# Comparing minibinder designs against a COQ10 START domain protein

The target is the coenzyme Q-binding protein COQ10 START domain-containing protein from Bacillota.

Target sequence: MPYVEVALAVDCERKSIYPILKEMEKYPEFMPDLESVSIVERDGNTTVSQWVSNVDGRIIKWTEKDTFDDQNMHIAYRQITGDLKKFAGEWILTPMDGGGTEIKLTVDFEFGVPMIAGLLNPILKKKVKANSMNMLRHIKEKMEKI

Starting minibinder sequence: MSKAELEKVLGKKFMKMANKLKKRVYEVRRRVAKGEVSEEQEKADDDELMDRLFDLAAFHKDMEEKIKNA

Predicted complex (target, then binder):
Amino acid sequence: MPYVEVALAVDCERKSIYPILKEMEKYPEFMPDLESVSIVERDGNTTVSQWVSNVDGRIIKWTEKDTFDDQNMHIAYRQITGDLKKFAGEWILTPMDGGGTEIKLTVDFEFGVPMIAGLLNPILKKKVKANSMNMLRHIKEKMEKI
Amino acid sequence: MSKAELEKVLGKKFMKMANKLKKRVYEVRRRVAKGEVSEEQEKADDDELMDRLFDLAAFHKDMEEKIKNA
């Protein structure tokens, strides 16, 4: 299964960052590629949400389940339904020596097209990595403007 | 059109699209490996391949649905 991991340093404590990561319905306010994120269910430490993104002119939709571990400031996510065959991962916040926080986003994914998917995995990994890194950059910009 | 005829027609079109995309993937990779493309052109080629992959995926999903409902 293809795997991508991206990380970025933010000059904030993780206590400041984690609430921003949890408010996923606000991501479209500062992430240009996201058209909407709508929370459709909340149950204890989980949410189910509907996502609409526009990547290079193509609309991509999915329903996502997110599990929040507030004690460890950790988020696990997975697609319930959507345009990819599989899509899941984690948000990990790690305090850095000397201050600040490393935000890490992991993505496990599979693009389910017979005959061709494995051939295009290198390009798909590159695109997923770039998209994921852009998300981190937008979070960094938002946090460092506060 | 019968279910079997529909499978044959749509399957042939899917295979044609898939084989064209495979050929294009190898050409793009060959040019990159030989240093024949700039970084800007490499990004444009990757975007093209991804667009074609999404189109093929949409065709495959539509094909499966049409065959299932035939």
């Amino acid at each position: 299964m293809p795997y991508v991991e991206v990380a970025l340093a933010v000059d904030c404590e993780r206590k400041s960052i984690y609430p921003i990561l949890k408010e996923m319905e606000k991501y479209p306010e500062f992430m240009p590629d996201l058209e909407s994120v709508s929370i459709v269910e909340r149950d204890g430490n989980t949410t189910v949400s509907q996502w609409v993104s526009n990547v290079d002119g193509r609309i991509i939709k999915w329903t996502e389940k997110d599990t929040f571990d507030d004690q460890n400031m950790h988020i696990a996510y997975r697609q319930i339904t959507g345009d990819l065959k599989k899509f899941a991962g984690e948000w990990i916040l790690t305090p850095m020596d000397g201050g600040g926080t490393e935000i890490k986003l992991t993505v496990d994914f599979e693009f389910g097209v017979p005959m061709i998917a494995g051939l295009l995995n290198p390009i798909l990994k590159k695109k997923v990595k770039a998209n994921s890194m852009n998300m981190l950059r937008h979070i960094k910009e938002k946090m460092e403007k506060i | 059109m019968s279910k079997a005829e529909l499978e044959k027609v749509l399957g042939k079109k899917f295979m044609k699209m898939a084989n064209k995309l495979k050929k294009r993937v190898y050409e793009v990779r060959r040019r990159v490996a030989k240093g024949e493309v700039s970084e800007e052109q490499e990004k444009a080629d990757d975007d093209e391949l991804m667009d074609r992959l999404f189109d093929l995926a949409a065709f495959h999903k539509d094909m499966e649905e049409k065959i299932k409902n035939a």

All structures, and all gains, losses and ties in binding, are computed rather than measured.

## F14Y and D47N

Problem: What do the replacements F14Y and D47N do to the starting binder?

Solution: Predicted binding is improved, and both are carried forward. On helix 1, Y14 keeps phenylalanine's contact with target V113 and adds a hydrogen bond to the backbone of target P114. On helix 2, N47 trades a salt bridge with target K127 for a hydrogen bond and removes a negative charge beside target D56. Either the added bond or the relieved repulsion could explain the gain.

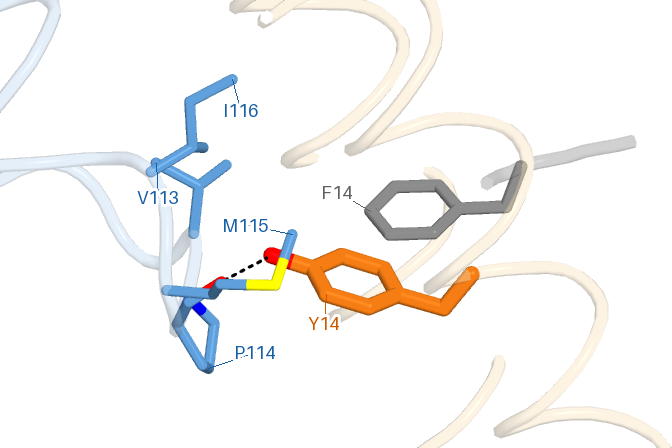
F14Y near target V113 and P114, with the old side chain gray, the new one orange and target residues blue. Dashes in these pictures mark polar contacts in a single prediction; the description keeps to bonds found in a majority of the models.

## Y26F and D46E

Problem: How does the binder respond to Y26F with D46E?

Solution: Computed binding holds steady, and neither is kept. F26 touches target L119 as tyrosine does, suggesting that the hydroxyl is dispensable. The longer E46 preserves the salt bridge to target K126 and the contact with target I123.

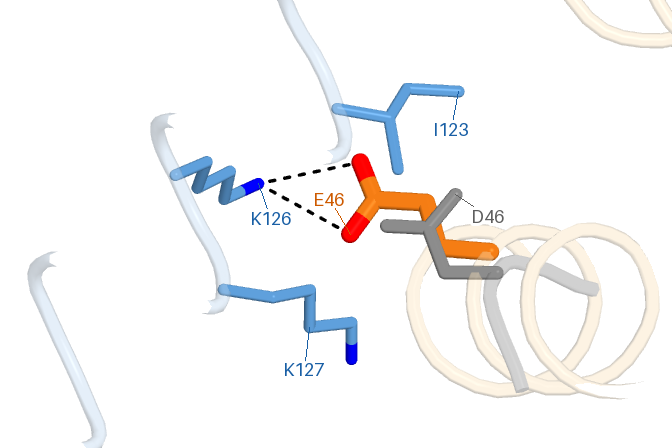
D46E beside target I123, K126 and K127.

## Y14Q and D51L

Problem: What follows from combining Y14Q and D51L?

Solution: The pair is expected to reduce affinity and is dropped. Q14 rests against target M115, giving up tyrosine's contact with target V113 and its bond to P114. L51 still touches target R58, but without aspartate's salt bridge or the backbone hydrogen bond. Either site could be responsible.

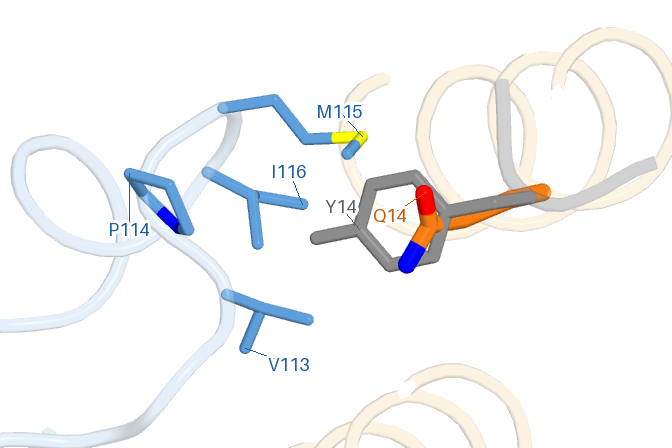
Y14Q with target V113, P114 and M115.

## K22R and L56Y

Problem: How does a design with K22R and L56Y compare with the best design so far?

Solution: The modelled interface deteriorates, so neither stays. R22 meets target L119 just as lysine does, while Y56 reaches target I116 as well as V113. Elsewhere, binder Y14 loses its hydrogen bond to target P114, and binder L53 and H60 lose contacts with the same loop. The bulky ring may disturb how that loop sits.

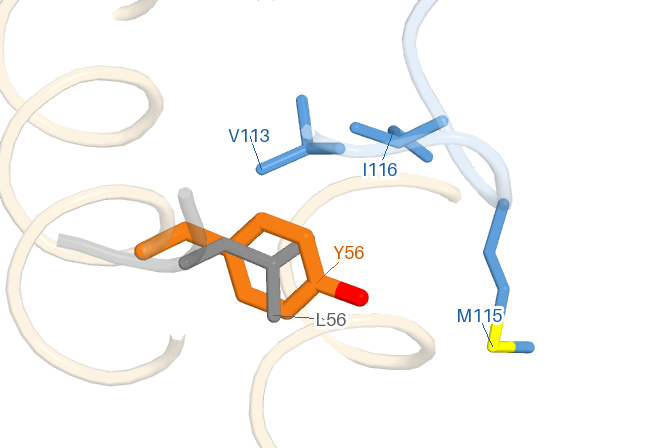
L56Y next to target V113, M115 and I116.

## L49E and D51W

Problem: What is the effect of L49E and D51W, both on helix 2?

Solution: Computed binding goes down, and the design is set aside. L49 lies against target I123, a nonpolar residue that the charged E49 only grazes. W51 touches target V55 and R58 but forfeits the salt bridge and backbone hydrogen bond to R58. The extra ring surface apparently cannot offset these losses.

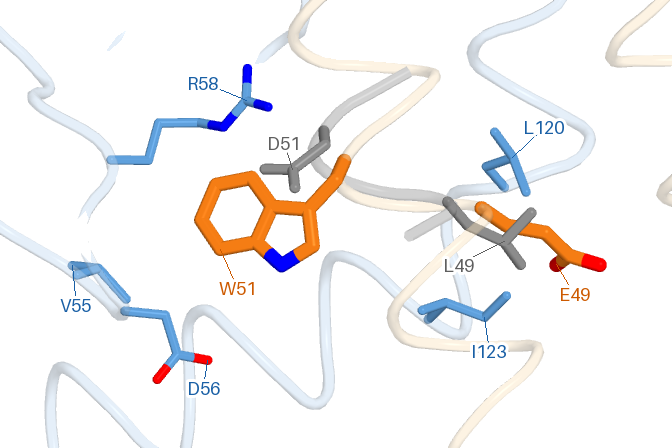
D51W and L49E with target V55, R58 and I123.

## Y14V and M50W

Problem: Where do Y14V and M50W take predicted affinity?

Solution: They are expected to reduce it, and the pair is not retained. V14 contacts target M115 in place of V113 and P114. W50 gives up methionine's contacts with target I123 and L124, but reaches target I60 and F111 and bonds to the backbone of V55. The resemblance to the Y14Q design suggests that losing tyrosine is costly, though neither replacement is isolated.

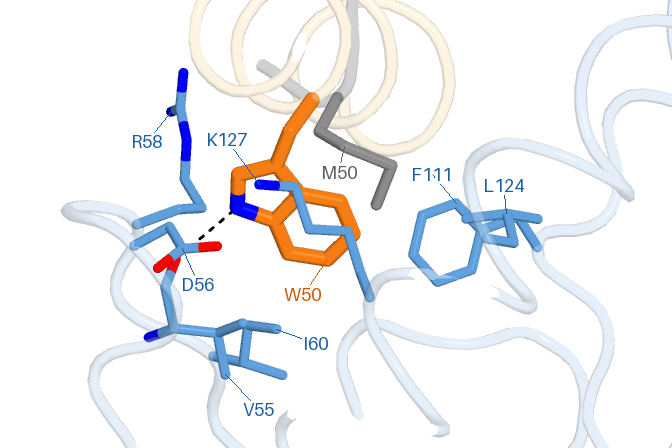
M50W among target V55, I60, F111, L124 and K127.

## L21I and K22L

Problem: What happens when neighbors on helix 1 change through L21I and K22L?

Solution: Predicted binding is essentially unchanged, and neither is adopted. I21 loses leucine's contact with target I116 and only brushes L120. L22 picks up target I116 while retaining L119, but binder V25 and Y26 let go of L119. Nonpolar contact seems to be redistributed with little net effect.

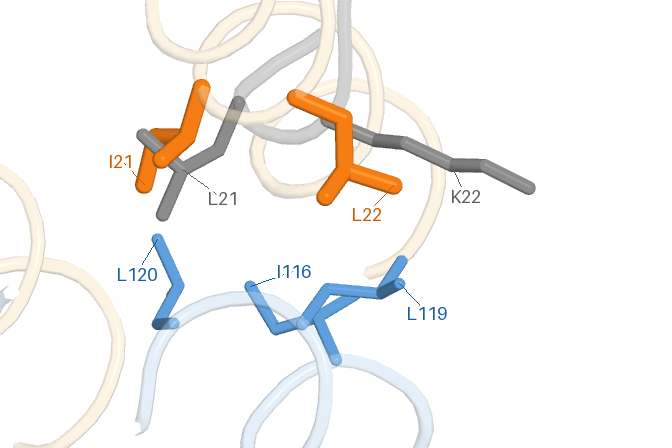
K22L and L21I facing target I116, L119 and L120.

## M50W and L53M

Problem: How does M50W fare alongside L53M?

Solution: The modelled interface improves, making this the best design so far. W50 keeps target L124 and K127, adds V55 and I60, and hydrogen bonds to the V55 backbone. The flexible M53 leaves target V113 and takes up I123, which position 50 releases, while staying against target F111, L120 and L124. This largely hydrophobic surface may be better filled, but the design alone cannot apportion credit.

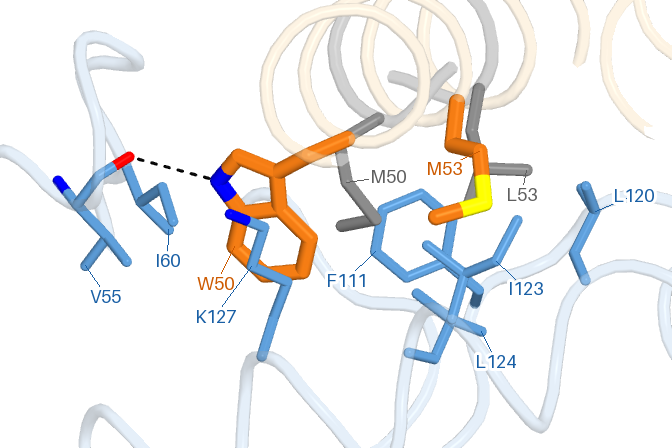
M50W and L53M amid target V55, I60, F111, I123 and L124.

## K22L and D51E

Problem: What comes of pairing K22L with D51E?

Solution: Predicted binding is reduced, and both are discarded. L22 again adds target I116 while binder V25 and Y26 lose target L119. E51 retains the salt bridge to target R58 but not the backbone hydrogen bond. Since K22L is tolerated beside L21I, the longer acid is the likelier cause, although the backgrounds differ.

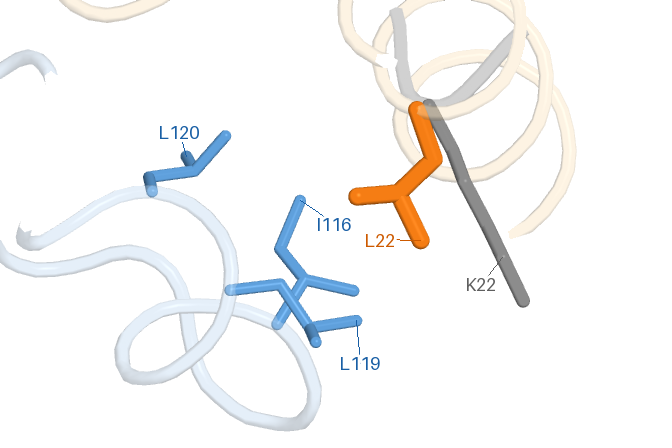
K22L near target I116, L119 and L120.

## R29K and W50M

Problem: How do R29K and W50M affect the best design so far?

Solution: Computed binding stays about level, so R29 and W50 remain. K29 lacks arginine's hydrogen bond to the backbone of target L119. M50 holds target L124 and K127 but loses I60 and the bond to V55. Neither hydrogen bond appears essential here.

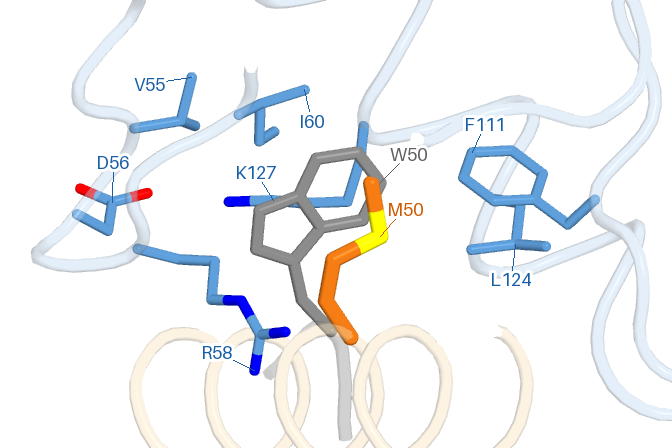
W50M with target V55, I60, L124 and K127.

## W50M and E64Q

Problem: What if W50M is combined with E64Q instead?

Solution: Affinity is expected to be about the same, and neither is kept. Binder position 64 has no stable target contact in either form, so this design nearly isolates position 50. M50 exchanges target V55 and I60 for I123. The tie suggests that the earlier gain from M50W with L53M owes more to position 53.

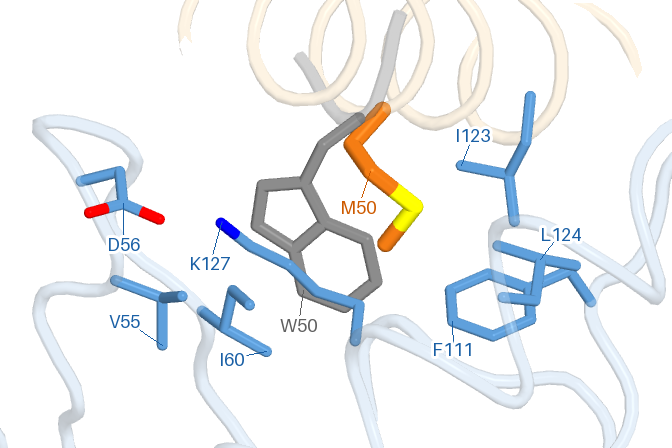
W50M beside target V55, I60, I123 and L124.

## Y14L and N47D

Problem: What results from Y14L together with N47D?

Solution: Computed binding goes down sharply, and the pair is rejected. L14 loses target V113 and the bond to P114, scarcely reaching M115. D47 regains the salt bridge with target K127 but again puts a negative charge beside target D56, while binder K43 comes near the like-charged K127. A looser hold on the loop and renewed repulsion plausibly both contribute.

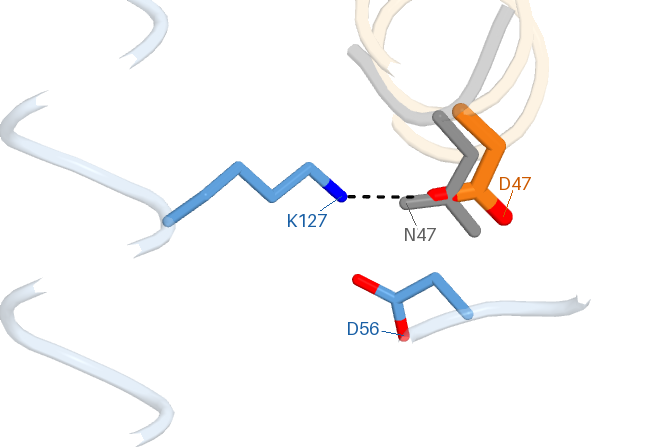
N47D with target D56 and K127.

## L56A and H60F

Problem: What do L56A and H60F do toward the end of helix 2?

Solution: The modelled interface is about as good as before, and neither is carried forward. The small A56 loses target I116 and makes only glancing contact with V113. F60 lies against target P114 as histidine does. Either leucine's contacts matter little or phenylalanine compensates.

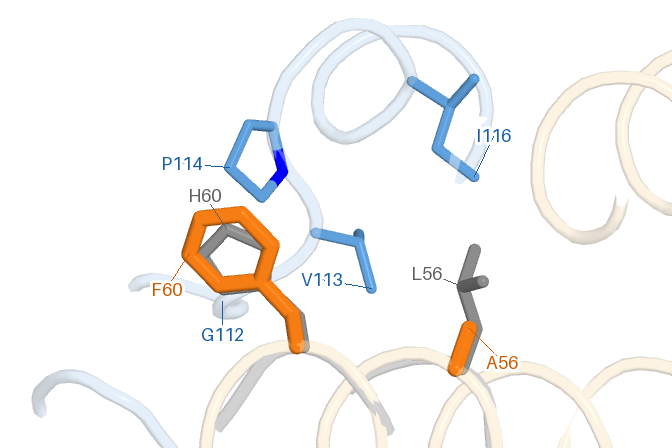
H60F and L56A along target G112, V113, P114 and I116.

## E42Q and F54Y

Problem: How does a design carrying E42Q and F54Y perform?

Solution: Predicted binding shows no clear change, so the best design so far stands. Neither residue at binder position 42 holds a lasting target contact here. Y54 stays against target R58 and I60 and bonds to the backbone of I59, but leaves D83, L84 and F111. Binder K61 gains a salt bridge to target D83, while binder D51 loses its backbone hydrogen bond with target R58. These shifts may cancel.

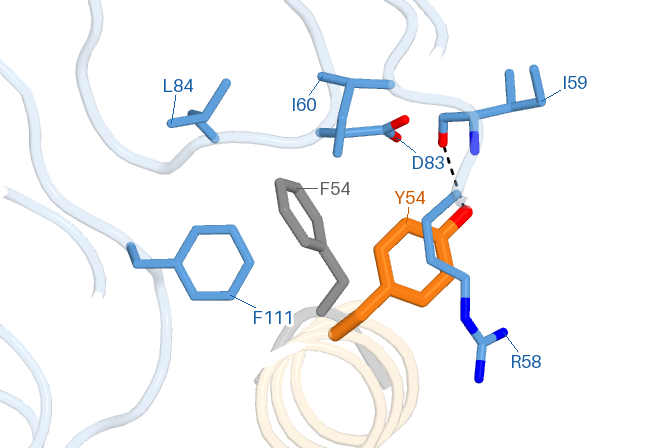
F54Y among target R58, I59, I60, D83 and F111.

## D46E and M53I

Problem: What is the outcome of D46E with M53I?

Solution: The pair is expected to enhance affinity, and both are kept. E46 preserves the salt bridge to target K126. I53 retains target F111, L120 and L124 but releases I123, and binder W50 now reaches target F111. Because D46E is neutral alongside Y26F, the branched, less flexible isoleucine is the likelier contributor, though the contacts alone do not explain the gain.

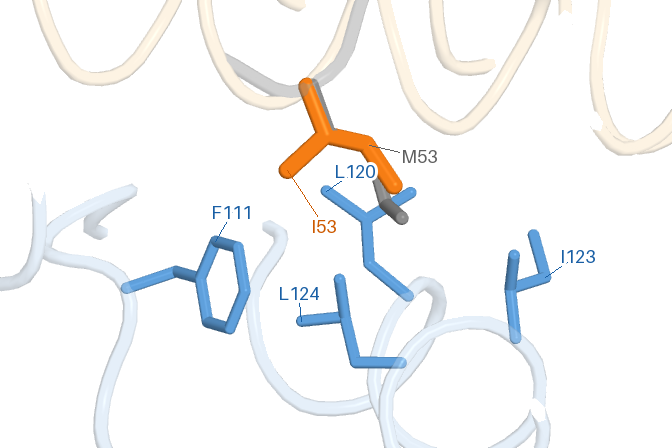
M53I facing target F111, L120, I123 and L124.

## R30E and N47K

Problem: How do the charge replacements R30E and N47K play out?

Solution: Computed binding goes up, and both are adopted. K47 gives up asparagine's hydrogen bond to target K127 for one to the backbone of target D56, placing a positive charge by that acid. Binder W50 also gains target D56 and R58. Position 30 on helix 1 has no persistent target contact before or after, so K47 probably matters more, although an indirect effect of E30 remains possible.

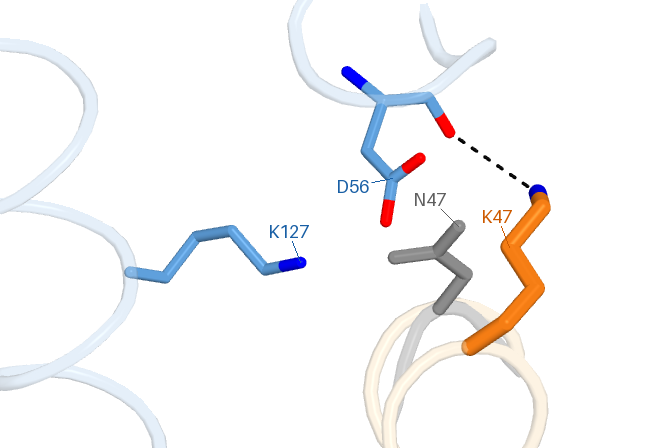
N47K beside target D56 and K127.

## What this target wants from a binder

The best design overall carries F14Y, R30E, D46E, D47K, M50W and L53I relative to the start, and its predicted binding is greatly improved, with a confidently modelled interface.

Final sequence: MSKAELEKVLGKKYMKMANKLKKRVYEVRERVAKGEVSEEQEKADEKELWDRIFDLAAFHKDMEEKIKNA

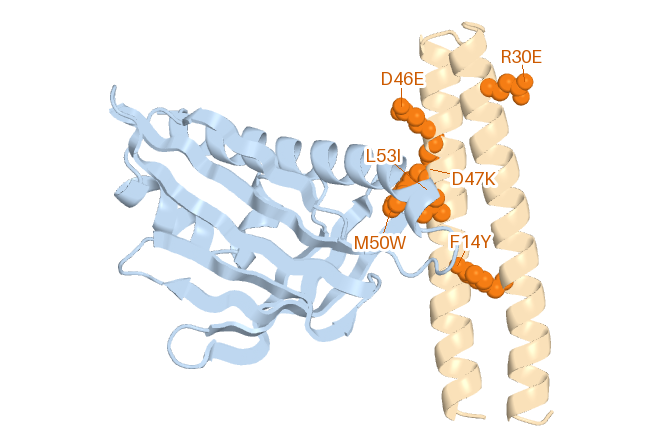
The whole final complex, with the target pale blue, the binder pale orange and side chains that differ from the start as orange spheres.

The predictions favor nonpolar cover for the target helix bearing L119, L120, I123 and L124, supplied by binder L21, V25, Y26, W50 and I53. Shape seems to matter at position 53, where isoleucine appears in the best designs. Position 50 accepts tryptophan or methionine, despite tryptophan's wider reach. At the target's V113 to I116 loop, the favored residue is binder Y14, which combines an aromatic contact with a hydrogen bond to the backbone.

Around this core, the predictions favor complementary charges: an acid at binder position 46 for target K126, binder K47 for target D56, binder D51 and D55 for target R58, and binder K61 for target D83.

They disfavor designs with aspartate at binder position 47, a nonaromatic residue at 14, glutamate at 49, tyrosine at 56, or a replacement for D51, even glutamate. Each of these cautions is inferred from replacements made in pairs.